The starting design is a nanobody that lays its long CDR3 along the strands of CysO, a sulfur carrier protein from Actinomycetes.

Target: MLRAIADDQTVLEVRGATITAVLDELRARYPALERRLRDESGALRRYVNFYVDGEECRRLSGADTPLSAATELMIIPSVAGG

Starting nanobody: QVQLVESGGGLVQAGGSLRLSCAASGRTFSTYAMGWFRQAQGKEREFVATISRGGGSTYYTNSVKGRFTISRDDATNTVYLQMNSLKPEDTAIYYCAAYRALRKTDGVKIITGFYWGQGTQVTVSS

Co-folded model of the target and the binder:
């Protein structure tokens, strides 16, 4: 689903120290993808899960969760809506 | 393209063990990182474990650390999830997943595209 709006890429490499910073950079390169991830207020969409090295970000610091080099951020749309 | 077929699910008593297998089609299996996700009835699909290309790195969700082990065999195009000390809360459909992994890293890897299997049911009774 998300792959089609990222030029068929399944993995992107993006600089950023937090989820917010990474998504801001993503917006500059793939605005249609970013719109699927955050709402108009800039909040993470409830039906999208963001895993930071295997842990969903709402169990961490949400959009402010710190990221490092080599962090794997897995973005999984929820089938059940949230 | 990759096709994934899970097997090994079933009914097991709490405290028991199961080993899930995921057979992948195609000669490019070694270029994928592999993972397991699960979805309990009425809940969203959640991450369980991943293993890098070549098997050098593994990650687990906290609730399964020490109990579950992911492994891969590139010669047979298969990824495994060994599940020990099973609890009723582990009951779910388990999905195998594949994604392409970059070898070079100089930033956060955003993984947006996954290939999914059909799932295998694991039921843990008390």
């Amino acid at each position: 689903m998300l792959r089609a709006i990222a030029d068929d890429q399944t993995v992107l490499e993006v600089r950023g120290a937090t989820i917010t910073a990474v998504l801001d950079e993503l917006r500059a390169r793939y605005p249609a993808l970013e719109r699927r991830l955050r709402d108009e207020s800039g909040a993470l969409r409830r039906y999208v899960n963001f895993y930071v090295d295997g842990e969903e970000c709402r169990r961490l610091s949400g959009a402010d969760t710190p990221l490092s080099a080599a962090t794997e951020l897995m973005i999984i749309p929820s089938v059940a809506g949230g | 393209q990759v096709q994934l077929v899970e097997s090994g699910g079933g009914l097991v008593q709490a405290g028991g063990s199961l080993r899930l297998s995921c057979a992948a089609s195609g000669r490019t299996f070694s270029t994928y990182a592999m993972g397991w996700f699960r979805q309990a009835q009425g809940k969203e699909r959640e991450f369980v474990a991943t293993i890098s290309r070549g098997g050098g790195s593994t990650y687990y969700t906290n609730s399964v650390k020490g109990r579950f082990t992911i492994s891969r065999d590139d010669a047979t195009n298969t990824v495994y999830l060994q599940m020990n000390s099973l609890k009723p809360e582990d009951t779910a459909i388990y999905y195998c997943a594949a994604y392409r992994a970059l070898r070079k890293t100089d930033g956060v890897k955003i993984i947006t595209g996954f290939y999914w299997g059909q799932g295998t049911q694991v039921t843990v009774s008390s």

Numbering runs sequentially along each chain, without an antibody scheme. Binder residues V108 to I111 pair backbone to backbone with the target's L12 and V14 on one side and T71, L73 and I75 on the other, while the binder's framework covers target Y51, M74 and I76. All structures and effects on binding here come from prediction, not measurement.

R100L/D106K, in CDR3, is expected to leave affinity about unchanged. Position 100 only grazes target T10 and V11 either way, and 106 bonds to target E13 through its backbone, which may explain why reversing its charge gains nothing. Neither mutation is kept.

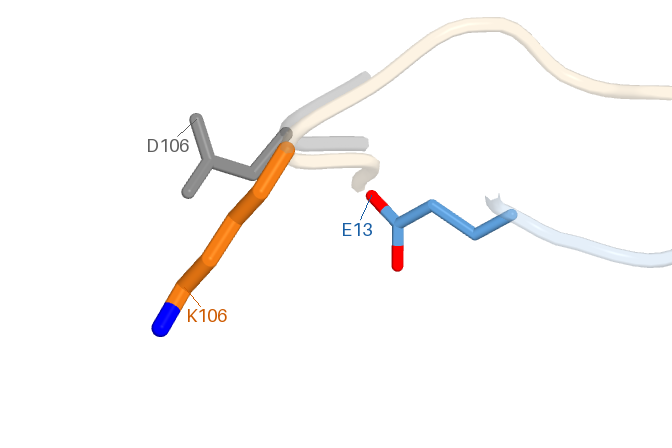
D106K beside target E13, with the old side chain gray, the new one orange and target residues blue. Dashes in these pictures mark polar contacts in a single prediction; the text follows the consensus of the predictions, so the two can differ.

Y59S/T112Y is expected to enhance affinity and becomes the parent sequence. In CDR2, serine largely gives up the tyrosine's contact with target D53. In CDR3, Y112 retains the threonine's hydrogen bonds to the backbone of target Q9 and T10 and spreads across a mostly nonpolar patch including L2, A6, L12 and L33. Burying that surface is the likelier benefit, though this pair cannot prove it.

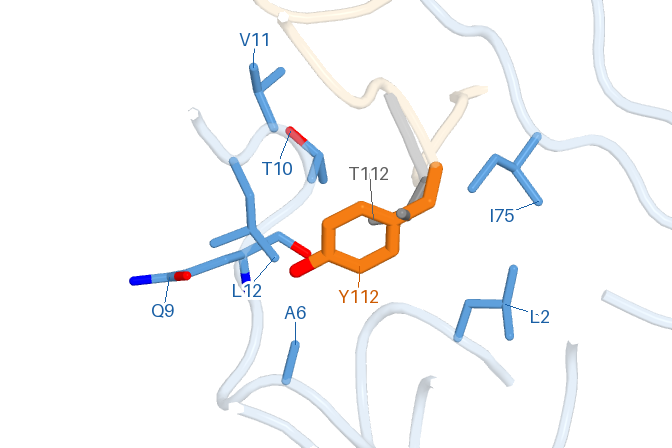
T112Y among target L2, A6, L12 and their neighbors.

With T105G/K109Q, affinity is again expected to rise, and both CDR3 mutations are carried forward. Glycine withdraws from target E13, and glutamine loses the lysine's salt bridge to target E72 while preserving the backbone pairing with T71 and L73. These losses do not explain the gain, but they suggest the salt bridge is dispensable.

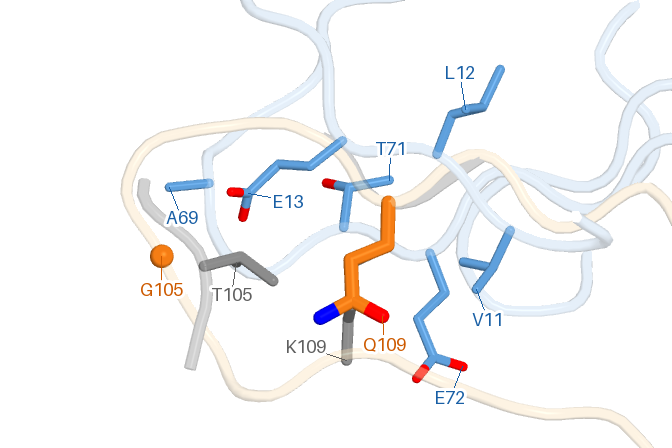
K109Q and T105G near target E13, A69, T71 and E72.

Y112S is expected to reduce affinity sharply, and the complex can no longer be modelled reliably. Serine retains a hydroxyl but has no ring to cover target L12 and L33, so the lost nonpolar bulk is the probable cause.

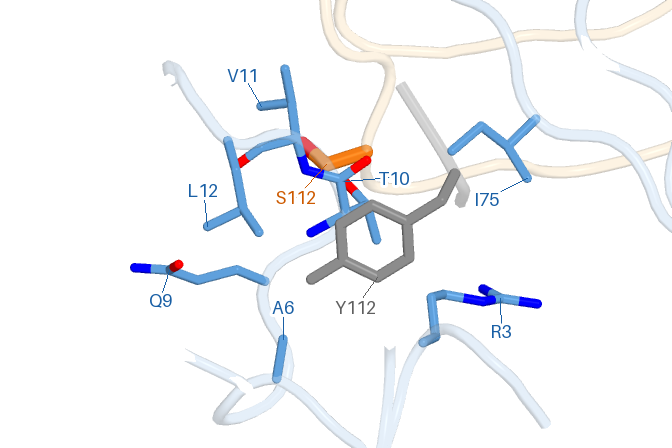
Y112S, laid onto the earlier design's pose, near target A6, Q9 and L12.

A large predicted loss of affinity follows I111A. Isoleucine rests against target E72 and M74 while its backbone pairs with L73 and I75. Alanine keeps only the bond to I75, and the binder settles differently. The side chain seems to hold this stretch of CDR3 in place.

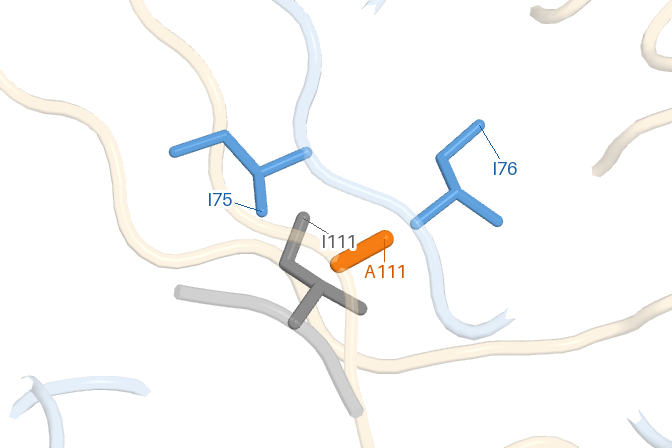
I111A by target I75 and I76, with the old binder laid onto the new pose.

Y112T/F114I is expected to reduce affinity greatly. Threonine maintains the hydrogen bonds to target Q9 and T10 but uncovers the nonpolar patch, and I114 touches target I76 without reaching M74 as phenylalanine does. Either lost ring could contribute.

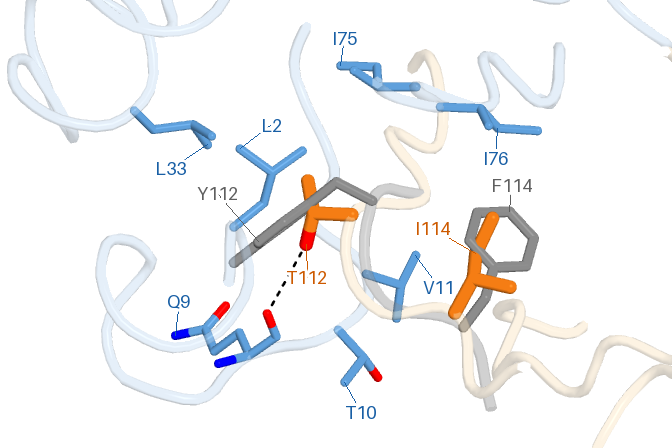
Y112T and F114I with target L2, L33, I75 and I76.

Little change in affinity is expected from I110V. Valine preserves the backbone pairing with target L12 and still meets V14 and I75, though it falls short of V22. This hydrophobic site apparently tolerates a slightly smaller branched residue. The parent sequence stays as it is.

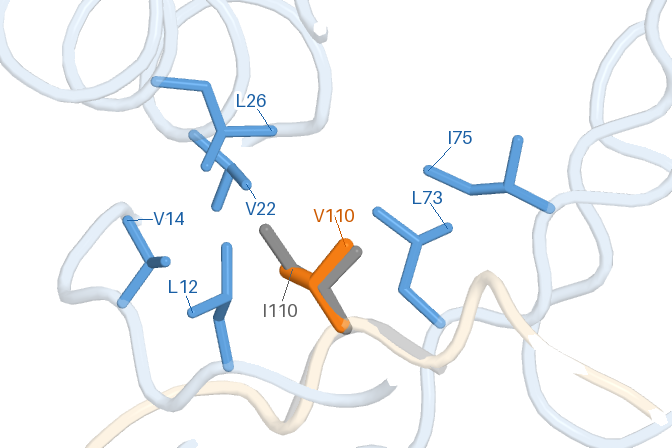
I110V among target L12, V14, V22 and I75.

T50G/G105S is likewise predicted to be neutral for affinity and is not retained. Glycine removes a CDR2 contact with target M74, while serine adds a hydrogen bond to target E13. The effects may both be small, or they may cancel.

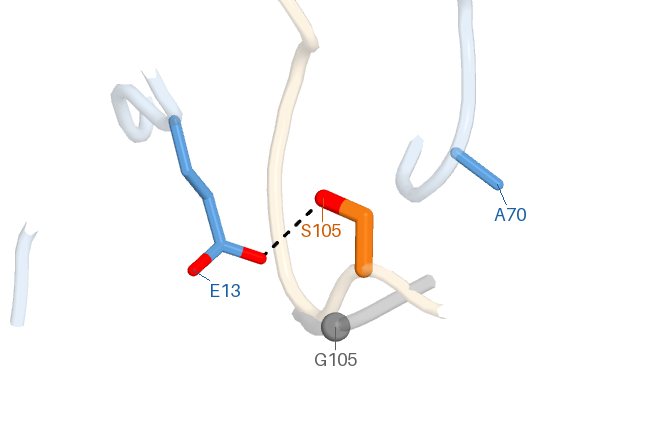
G105S beside target E13 and A70.

For I111L/Y112R, a steep fall in affinity is expected, and no trustworthy complex emerges. Leucine changes the branching of the side chain against target M74, and arginine brings a charge to the greasy surface under the tyrosine. Both are plausible liabilities, and their shares cannot be separated.

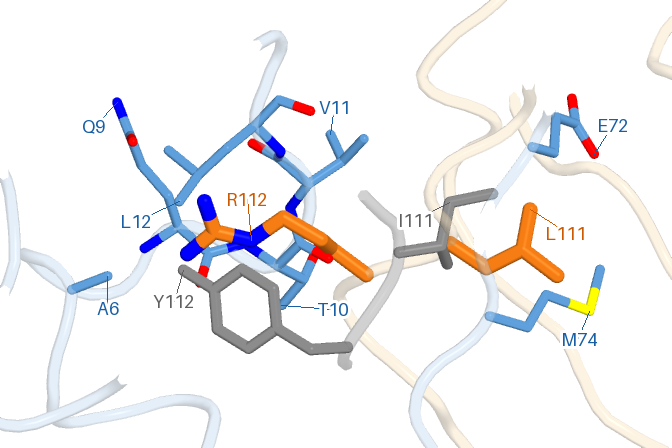
Y112R and I111L, laid onto the earlier design's pose, near target L12, E72 and M74.

G113D is expected to enhance affinity and joins the parent sequence. The glycine's backbone bond to target T10 disappears, and aspartate finds no lasting partner. The gains are in the framework, where E44 now hydrogen-bonds to target S78 and touches A80, and T61 bonds to the backbone of target G54. The benefit may therefore be indirect, through a small adjustment in how the nanobody sits.

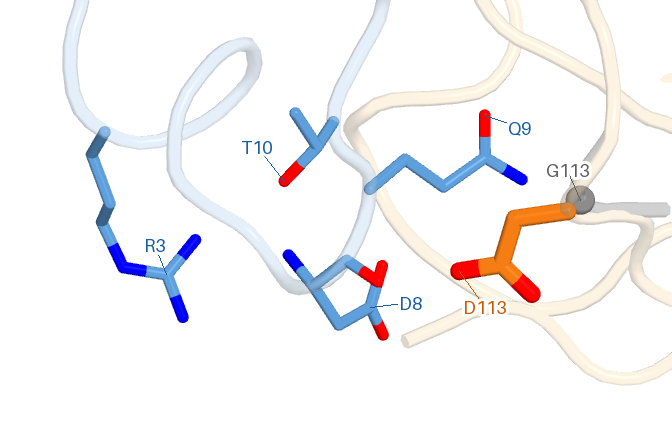
G113D near target R3, D8, Q9 and T10.

Y99T/I110W is expected to reduce affinity severely and leaves the binding mode uncertain. In the parent sequence, Y99 of CDR3 hydrogen-bonds to target E72 and leans on M74, while I110 fits among target L12, V22, L73 and I75. Threonine may be too short for the first role and tryptophan too bulky for the second.

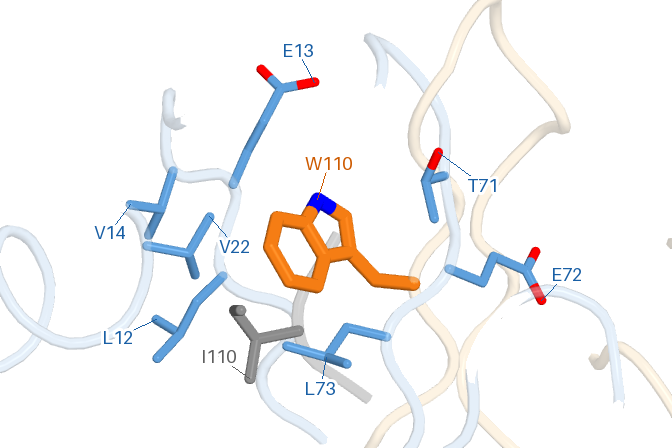
I110W, laid onto the earlier design's pose, among target L12, V14, V22 and L73.

R100P also brings a large expected drop in affinity. Proline sits closer against target V11 than arginine does, but framework contacts from R45 to target Y51 and from E44 to target A80 disappear. Since leucine was tolerated here in an earlier pair, proline's constraint on the CDR3 backbone is a likelier problem than the missing charge.

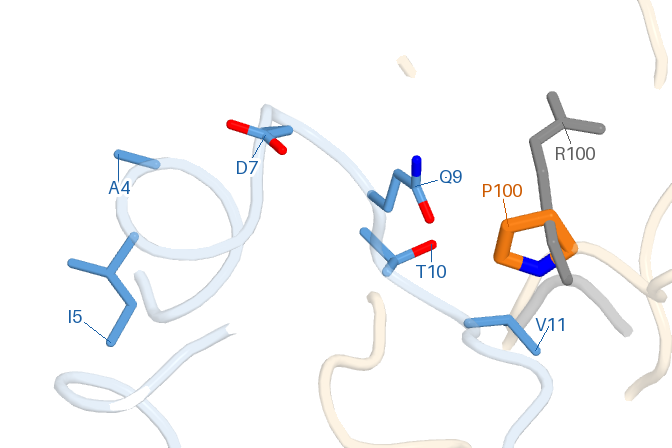
R100P near target Q9, T10 and V11.

On its own, Y112T is expected to reduce affinity. Threonine touches target L2 and I75 but loses the tyrosine's contacts with L12 and L33. This isolates a preference for tyrosine and supports its part in the earlier gain. Threonine's methyl group may be why the penalty is milder than with serine, although the parent sequences differ.

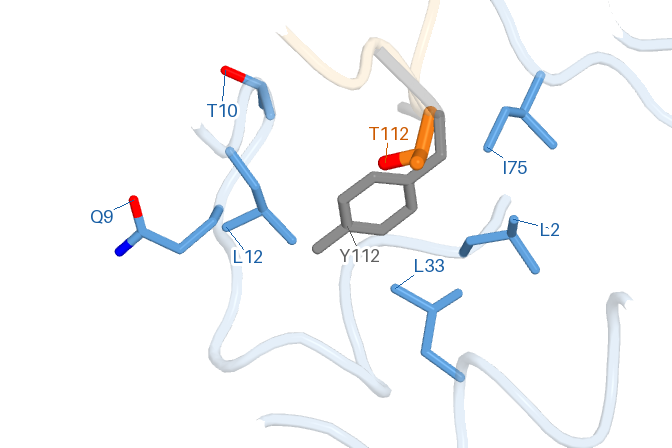
Y112T among target L2, L12, L33 and I75.

Y99T alone is expected to reduce affinity substantially. Threonine bonds to target T10, abandoning E72 and M74, and a new salt bridge from binder D106 to target R15 does not compensate. Tyrosine's combination of ring and distant hydroxyl appears to matter. This mutation could account for the loss with Y99T/I110W, leaving tryptophan's own effect unresolved.

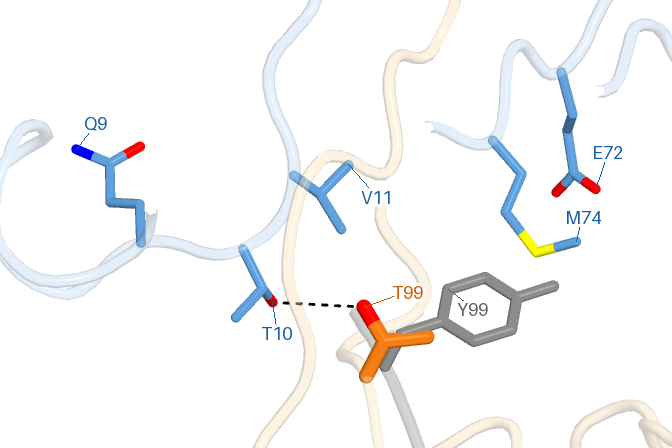
Y99T with target T10, V11, E72 and M74.

With T50K/I110R, predicted affinity falls heavily. K50 trades contact with target M74 for a salt bridge to E72. R110 leaves the hydrophobic site for a salt bridge to target E13, losing the backbone pairing with L12, and the binder repositions. The new charge pairs seem a poor exchange for that buried fit.

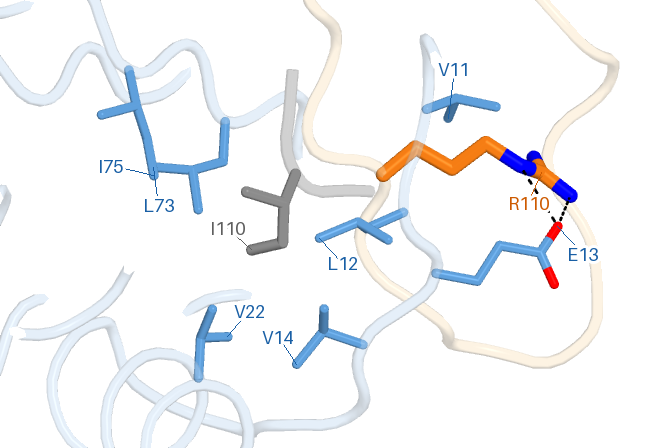
I110R with target L12, E13, V22 and I75.

L102H/Q109T is expected to reduce affinity. Histidine largely loses the leucine's contacts with target V11 and E13, while threonine preserves the backbone pairing and adds contact with target E72. Framework bonds to target S78 and G54 also vanish. Losing leucine's nonpolar cover is a reasonable explanation, but neither mutation is tested alone.

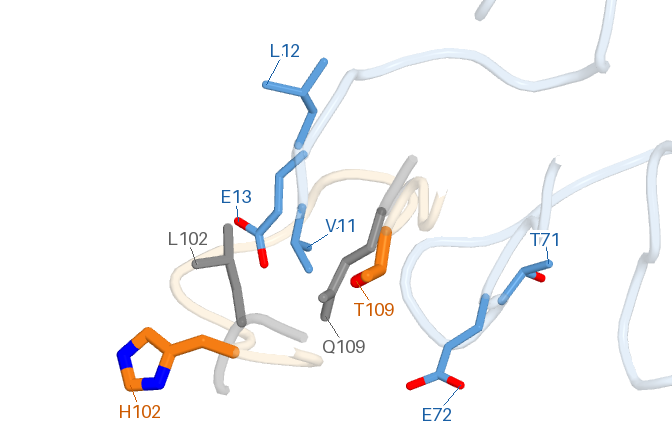
Q109T and L102H near target V11, E13, T71 and E72.

The best design overall carries Y59S/T105G/K109Q/T112Y/G113D. Its complex is confidently modelled, and it is expected to bind far more strongly than the start.

Final nanobody: QVQLVESGGGLVQAGGSLRLSCAASGRTFSTYAMGWFRQAQGKEREFVATISRGGGSTSYTNSVKGRFTISRDDATNTVYLQMNSLKPEDTAIYYCAAYRALRKGDGVQIIYDFYWGQGTQVTVSS

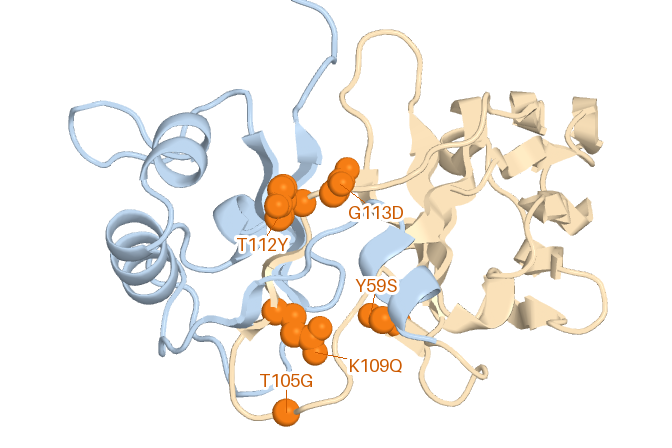
The final complex, target pale blue and binder pale orange, with side chains that differ from the start as orange spheres.

Against CysO, the predictions favor a CDR3 that pairs its backbone with both target strands through positions 108 to 111 and anchors them with hydrophobic side chains. That means isoleucine or valine at 110, isoleucine at 111 against target M74, tyrosine at 112 over target L12 and L33, and tyrosine at 99 reaching target E72 and M74. Aspartate at 113 helps, apparently indirectly. Evidence from paired mutations also supports keeping L102 and F114, while the framework's F37, F47 and W116 cover target Y51, M74 and I76. The predictions disfavor small residues at 99, 111 and 112, proline at 100 and, less certainly, charges at 110 or 112. Salt bridges appear to be no substitute for the backbone pairing and nonpolar contacts.